User: Which surface of the Corynebacterium YbjN domain-containing protein does this nanobody cover?

Target: MTSPTPVTLEAVADVFRGRDLNFQVEDDKLLSGFENCSIFFALSDDSLVFESIWRGMAPQDLAPQLLFTINNLNQARFAPTLRMLETADGMLATSATRTIDAAEGLTDEQLEVFVISTIQMTLETFAQIEQSLPALVDWTDTHDEHH

Starting nanobody: AVQLQASGGGFVQPGGSLRLSCAASGFTSGNYGMGWFRQAPGKEREFVSAISSNGGTTYYADSVKGRFTISRDNSKNTVYLQMNSLRAEDTATYYCARDIDPRILLAGYQRYYSVWGQGTQVTVSS

Modelled complex:
């Protein structure tokens, strides 16, 4: 058990290294991803911010279905917070966010719990969107995936 | 090292034109969406324009539509911003940046961009 220390992106990178997760540090962000999403961690003021963008993109006429799914998940789960975003192409993306106050720093254990649990909850939440809206899951290999 | 180099700024009178360049090194810029932002003194950085990885989709802030044109030459690893009919309110430091996700062009939000180039100053004054 260690004392709280200032949170840095290198400390987040150490959590990724310890879990054998790939990442890149670019400017003020630690970037990573999974098959179904991109993620980043950033320091903003005195907080560590997580954001993830789900890979699925909805056309505008599916906005009610996507919003209904998002709102249900937001009511059912304490984190992450889901939002619908319009992209430059006029499609609808889904963002997942979570923030932890780090003004007094975090212990190594607190940081690891935040990083790992946030990723796990986000992946679980996106998996539920994919089950609810399978028409938006057309960006991987075909349904008959060959190996 | 992954870098972006913005250039082409300068002093110009109202109604004039400038062409900014954003040269990428250390990565293949053609795999990413790219954007231009600007910041005037005492103001927050604001979105100007974005372009998809293959150049097929472009997007502009309302304040610059019809006057600015974003383009790219992926063979030169370079993105351009042609600025015509410049106005005093276009005075700012202009920054280029890379979209953090090559699959998603989230044009208007600076938090979705990384690998920020150093700025190039554009000054429009009589």
């Amino acid at each position: 058990m260690t004392s709280p220390t200032p949170v840095t992106l290198e400390a987040v990178a150490d959590v990724f290294r310890g879990r054998d997760l790939n990442f890149q540090v670019e400017d003020d962000k630690l970037l990573s991803g999974f098959e179904n999403c991109s993620i980043f961690f950033a320091l903003s003021d005195d907080s560590l911010v997580f954001e993830s963008i789900w890979r699925g993109m909805a056309p505008q006429d599916l906005a009610p279905q996507l919003l209904f799914t998002i709102n249900n998940l937001n009511q059912a789960r304490f984190a992450p917070t889901l939002r619908m975003l319009e992209t430059a192409d006029g499609m609808l993306a889904t963002s997942a966010t979570r923030t932890i106050d780090a003004a007094e720093g975090l212990t190594d254990e607190q940081l690891e719990v935040f990083v790992i649990s946030t990723i796990q909850m986000t992946l679980e939440t996106f998996a539920q969107i994919e089950q609810s809206l399978p028409a938006l899951v057309d960006w991987t290999d075909t349904h008959d995936e060959h190996h | 090292a992954v870098q972006l180099q913005a250039s082409g700024g300068g002093f110009v009178q109202p109604g004039g034109s400038l062409r900014l360049s954003c040269a990428a090194s250390g990565f293949t810029s053609g795999n990413y969406g790219m954007g231009w932002f600007r910041q005037a003194p005492g103001k927050e950085r604001e979105f100007v324009s974005a372009i998809s990885s293959n150049g097929g989709t472009t997007y502009y802030a309302d304040s610059v539509k019809g006057r600015f044109t974003i383009s790219r030459d992926n063979s030169k690893n370079t993105v351009y911003l042609q600025m015509n009919s410049l106005r005093a309110e276009d005075t700012a430091t202009y920054y280029c940046a890379r979209d953090i996700d090559p699959r998603i062009l989230l044009a208007g939000y600076q938090r979705y961009y990384s690998v920020w180039g150093q700025g190039t100053q554009v000054t429009v004054s009589s």

Expert: It covers a face of β-strands and adjoining loops, mostly with CDR3. The target offers hydrophobic Leu31, Phe40, Ile53 and Leu85 among charged residues such as Glu26, Lys29 and Glu51. Numbering is sequential along each chain, not an antibody scheme. All structures and outcomes here are computed, not measured. Each variant is compared with the baseline, the best design so far.

User: What does D101G+I104T+L105F do?

Expert: It is expected to hurt. In the starting CDR3, Asp101 hydrogen-bonds to target Ser38, Ile104 rests against target Ile53 and Met57, and Leu105 pairs its backbone with target Ala88. The variant has no reliable pose, and no single substitution can be blamed.

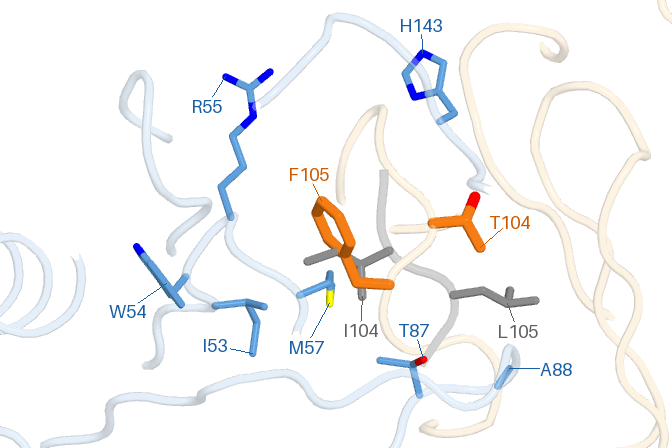
L105F and I104T, with old side chains gray, new ones orange, and target residues, including Ile53, Met57 and Ala88, blue. Throughout, dashed lines are the polar contacts of just the one model drawn; the discussion ignores those that don't recur across predictions.

User: And D101G+S114N?

Expert: This pair is expected to hurt badly. Binder Asp101 and Ser114 hydrogen-bond to target Ser38 and Glu26, respectively. Glycine has no side chain for the first bond, and whether asparagine keeps the second is unknown.

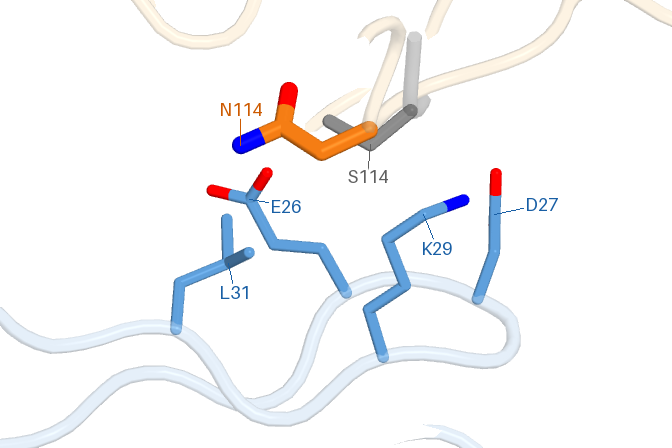
S114N overlaid on the earlier pose, near target Glu26 and Leu31.

User: What about Y112E?

Expert: It is expected to hurt greatly. Binder Tyr112 lies against target Phe40, Ile53, Leu85 and Glu51, hydrogen-bonding to the last. The new pose is uncertain, but glutamate probably gives up that aromatic packing and repels target Glu51.

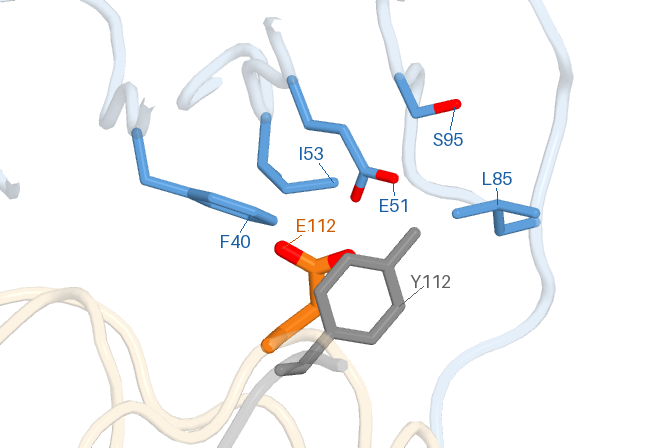
Y112E among target Phe40, Glu51, Ile53 and Leu85.

User: How does D101N+Y113V+S114F fare?

Expert: Together these are expected to hurt severely. All three original binder residues make hydrogen bonds: Asp101 to target Ser38, the Tyr113 backbone to target Lys29, and Ser114 to target Glu26. Phenylalanine lacks serine's hydroxyl, though without a dependable pose the cause stays open.

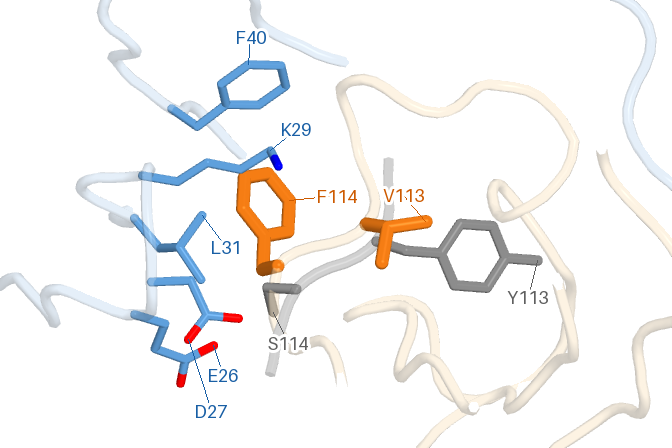
S114F and Y113V on the earlier pose, near target Glu26 and Lys29.

User: And Y113R by itself?

Expert: That alone is expected to hurt a great deal. Binder Tyr113 bonds to target Lys29 through its backbone, which arginine also has, so the contacts don't explain it. The variant cannot be placed reliably; perhaps the ring supports CDR3's shape.

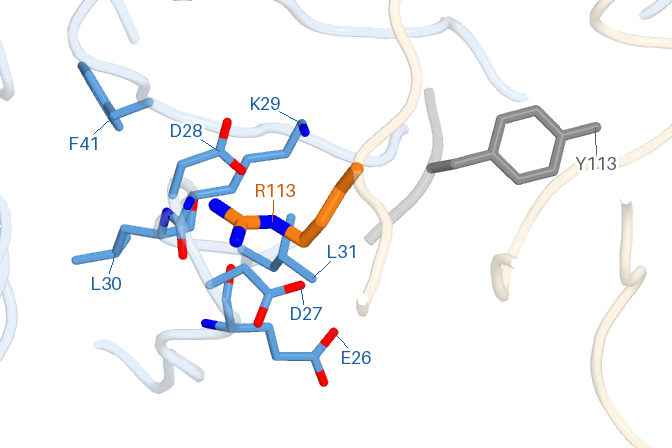
Y113R on the earlier pose, near target Asp27, Asp28 and Lys29.

User: What happens with R111F?

Expert: It is expected to hurt. Binder Arg111 forms a salt bridge with target Glu51 and a backbone hydrogen bond to target Lys29. Phenylalanine's position is unresolved, but it cannot pair charges, which plausibly explains the loss.

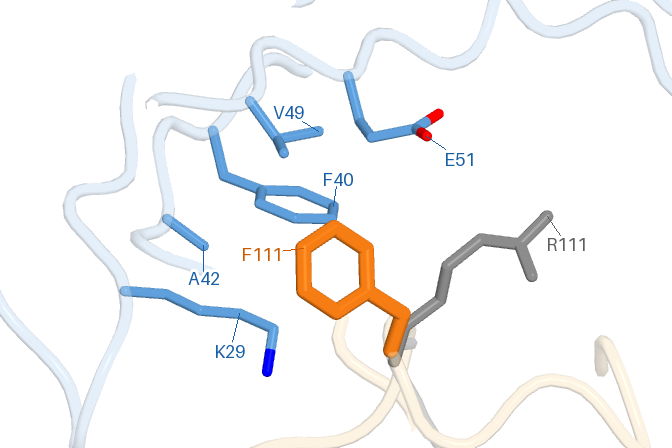
R111F beside target Lys29, Phe40 and Glu51.

User: How about Y113E?

Expert: This is expected to hurt heavily. No trustworthy pose shows whether the backbone bond to target Lys29 survives. Since both charges fare poorly at binder position 113, losing tyrosine may matter more than the sign of the charge.

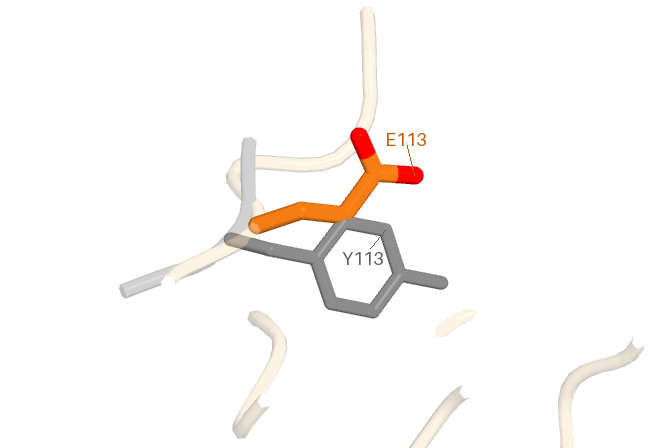
Y113E on the earlier pose, with no target residue close enough to draw.

User: And R98K+L106Y+Y113L?

Expert: The combination is expected to hurt sharply. Binder Arg98 forms a salt bridge with target Glu26, and binder Leu106 nestles against target Ile53 and Thr87. The new contacts are uncertain. Shorter reach or added bulk could contribute, but replacing binder Tyr113 might suffice.

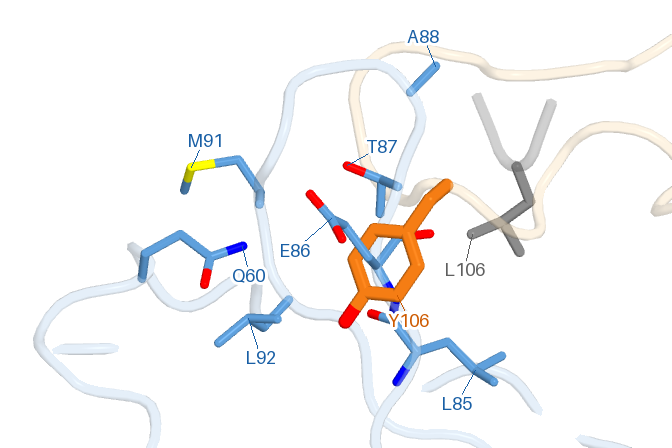
L106Y on the earlier pose, near target Leu85, Glu86 and Thr87.

User: What does D101K do?

Expert: It is expected to help, and becomes the baseline. Binder Lys101 gives up aspartate's bond to target Ser38 and finds no steady partner. Elsewhere, binder Tyr109 gains a hydrogen bond to the backbone of target Glu86, while binder Ile104 leaves target Met57. The Ser38 bond thus looks dispensable, suggesting that the earlier glycine and asparagine variants may suffer from their accompanying substitutions.

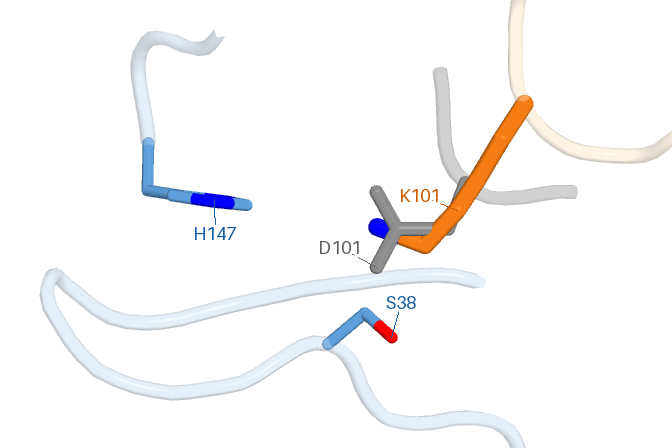
D101K near target Ser38 and His147.

User: What about I100K+R111N+Y113D?

Expert: These are expected to hurt badly. Binder Ile100 covers target Leu31 and Phe40, an unlikely home for a charge. The binder also loses Tyr113, and the Arg111 charge that pairs with target Glu51. No clear pose emerges, and any of the three could be responsible.

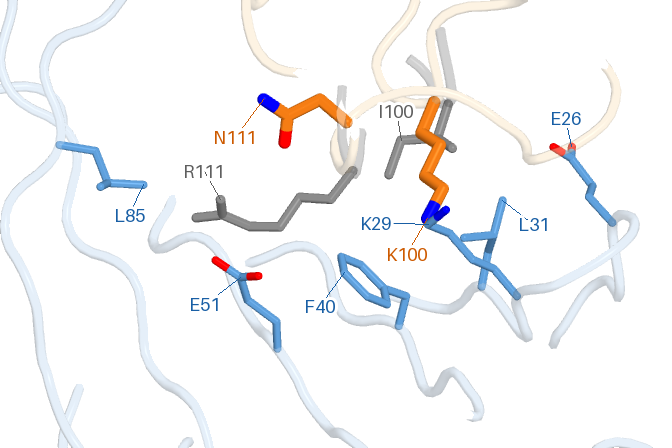
R111N and I100K on the earlier pose, near target Leu31, Phe40 and Glu51.

User: And I100V+K101S+Y109R?

Expert: This is expected to make little difference, so the baseline stays. Binder Val100 keeps isoleucine's contacts and adds target Lys29. Binder Ser101 bonds to target Ser38 and touches Ile53, while binder Arg109 keeps the bond to target Glu86 but leaves Leu85. The pose shifts, and binder Arg98 and Ser114 lose their links to target Glu26, perhaps offsetting the gains.

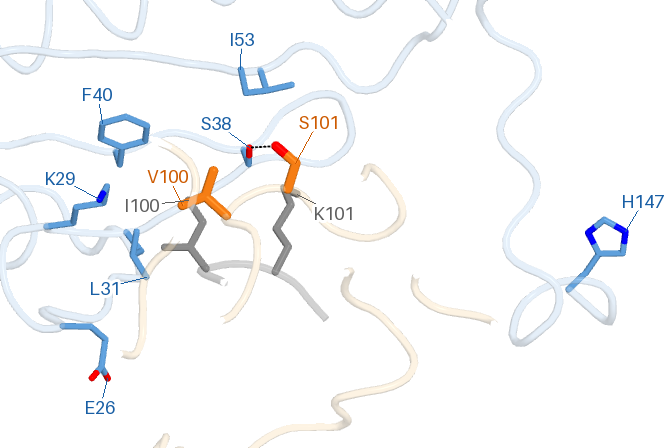
I100V and K101S near target Lys29, Leu31, Ser38 and Phe40.

User: How does N54D+D99S+K101S fare?

Expert: It is expected to help, and all three substitutions carry forward. Binder positions 54, in CDR2, and 99, in CDR3, have no steady target contact before or after, and Ser101 only grazes target Ser38. The pose shifts, bringing binder Ile104 against target Ile53 and breaking the same two links to target Glu26. These contacts don't clearly explain the gain.

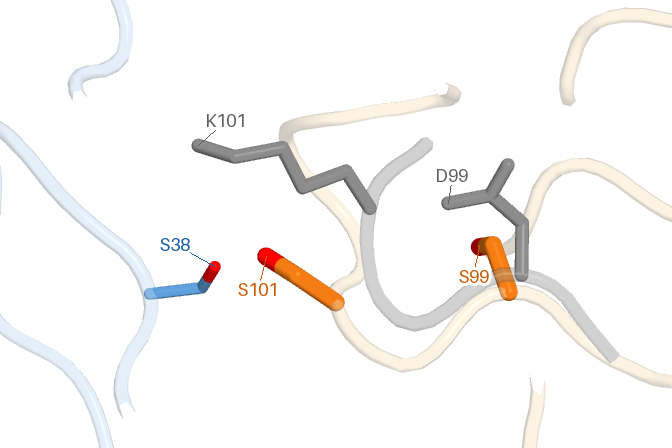
K101S and D99S near target Ser38, with the old binder overlaid on the new pose.

User: What does I100V+Y109R do on this baseline?

Expert: Here the pair is expected to help, and it joins the baseline. Binder Val100 retains target Leu31 and Phe40 and adds Lys29. Binder Arg109 merely brushes target Leu85, giving up tyrosine's packing and its bond to target Glu86. Meanwhile, binder Arg111 settles against target Phe40, and framework Trp116 against target Asp27. Both substitutions also appear in the neutral variant, so their value may depend on the surrounding sequence.

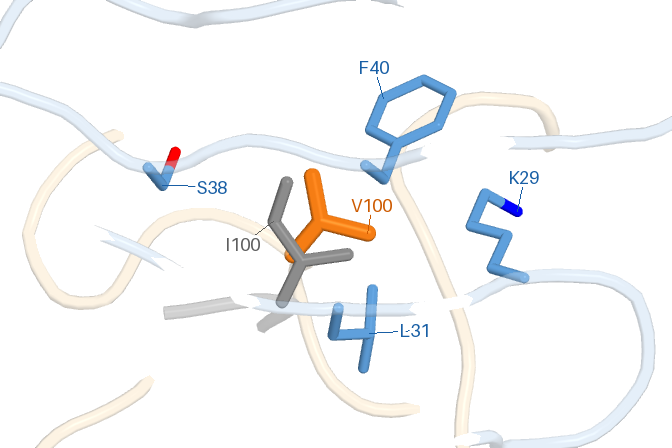
I100V beside target Lys29, Leu31 and Phe40.

User: And S101N+I104M+R111E?

Expert: That set is expected to hurt greatly. Binder Ser101 and Ile104 both touch target Ile53, and binder Arg111 pairs with target Glu51. Reversing that charge could turn attraction into repulsion, though the pose is unresolved and the effects cannot be separated.

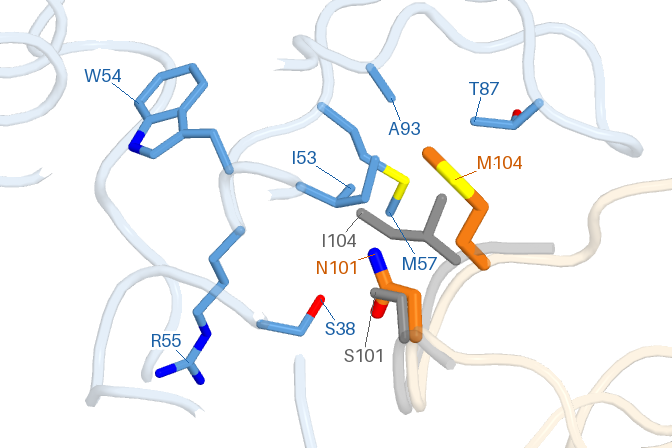
I104M and S101N on the earlier pose, near target Ser38, Ile53 and Met57.

User: What about R103F+L106F?

Expert: It is expected to hurt severely. Binder Arg103 touches target His143 and sits near the like-charged target Arg55, while binder Leu106 fits against target Leu85 and Thr87. Any relief from repulsion seems outweighed, possibly by poorly fitting rings, but there is no reliable pose to check.

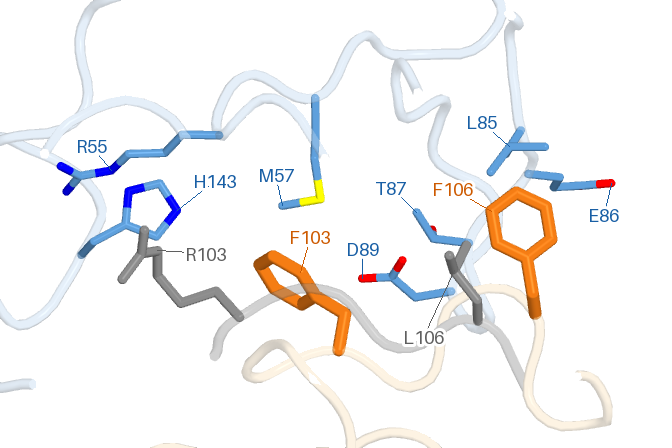
L106F and R103F on the earlier pose, near target Arg55, Leu85 and Thr87.

User: What happens with S29F?

Expert: This substitution is expected to help, and is kept. Binder position 29, in CDR1, makes no steady target contact as serine or phenylalanine, and binder Val115 loses its backbone bond to target Asp27. The contacts leave the gain unexplained; an indirect effect on loop shape is possible.

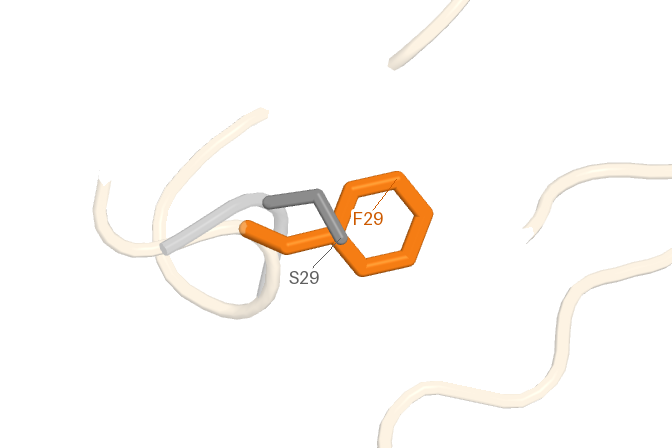
S29F, with no target residue close enough to draw.

User: And L105Y?

Expert: It is expected to hurt a great deal. Binder Leu105 leans on target Ala88, and their backbones share a hydrogen bond. Tyrosine's placement is uncertain, but its larger ring may disrupt that close approach.

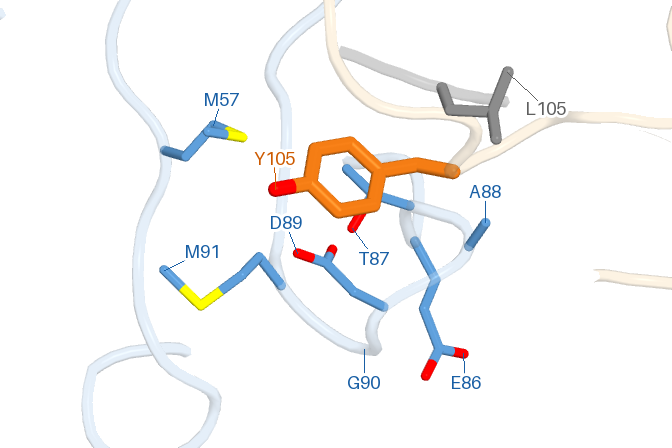
L105Y on the earlier pose, near target Thr87, Ala88 and Asp89.

User: How about R111W?

Expert: Tryptophan is expected to hurt heavily. Binder Arg111 lies on target Phe40, bonds to Lys29 and pairs with Glu51. The variant has no convincing pose; as with phenylalanine, a ring seems a poor replacement for the salt bridge.

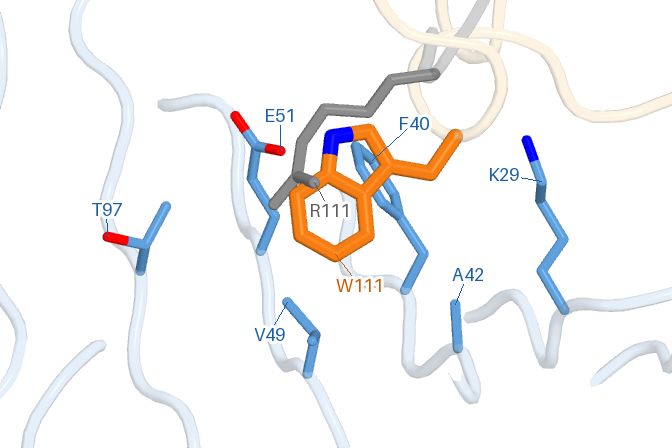
R111W beside target Lys29, Phe40 and Glu51.

User: Which design comes out best overall?

Expert: The one carrying S29F+N54D+D99S+I100V+D101S+Y109R, which is predicted to be far better than the start and has a confidently modelled interface.

Its sequence: AVQLQASGGGFVQPGGSLRLSCAASGFTFGNYGMGWFRQAPGKEREFVSAISSDGGTTYYADSVKGRFTISRDNSKNTVYLQMNSLRAEDTATYYCARSVSPRILLAGRQRYYSVWGQGTQVTVSS

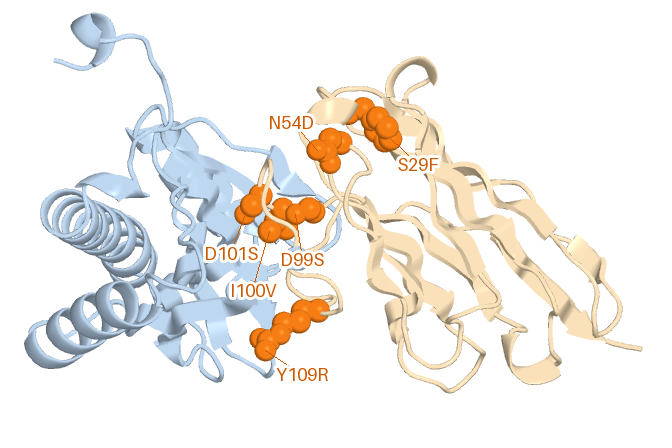
The final complex, with the target pale blue, the binder pale orange, and side chains that differ from the start as orange spheres.

User: What does this target want from a binder?

Expert: The predictions favor a CDR3 that covers the hydrophobic strands while satisfying target Glu51. Binder Arg111 supplies the positive charge for that residue, and Tyr112 supplies a hydrogen bond plus a ring over target Ile53 and Leu85. Single substitutions also support keeping binder Leu105 against target Ala88, and binder Tyr113, whose backbone bonds to target Lys29.

With less certainty, because the evidence comes from combinations, they favor aliphatic binder residues: Val100 on target Phe40, Ile104 on target Ile53 and Met57, and Leu106 on target Leu85 and Thr87. A small serine suits binder position 101, beside target Ser38. Away from the contacts, binder Phe29 is favored on its own.

In the binder, the predictions argue against aromatic residues at 111, glutamate at 112, either charge at 113 and tyrosine at 105.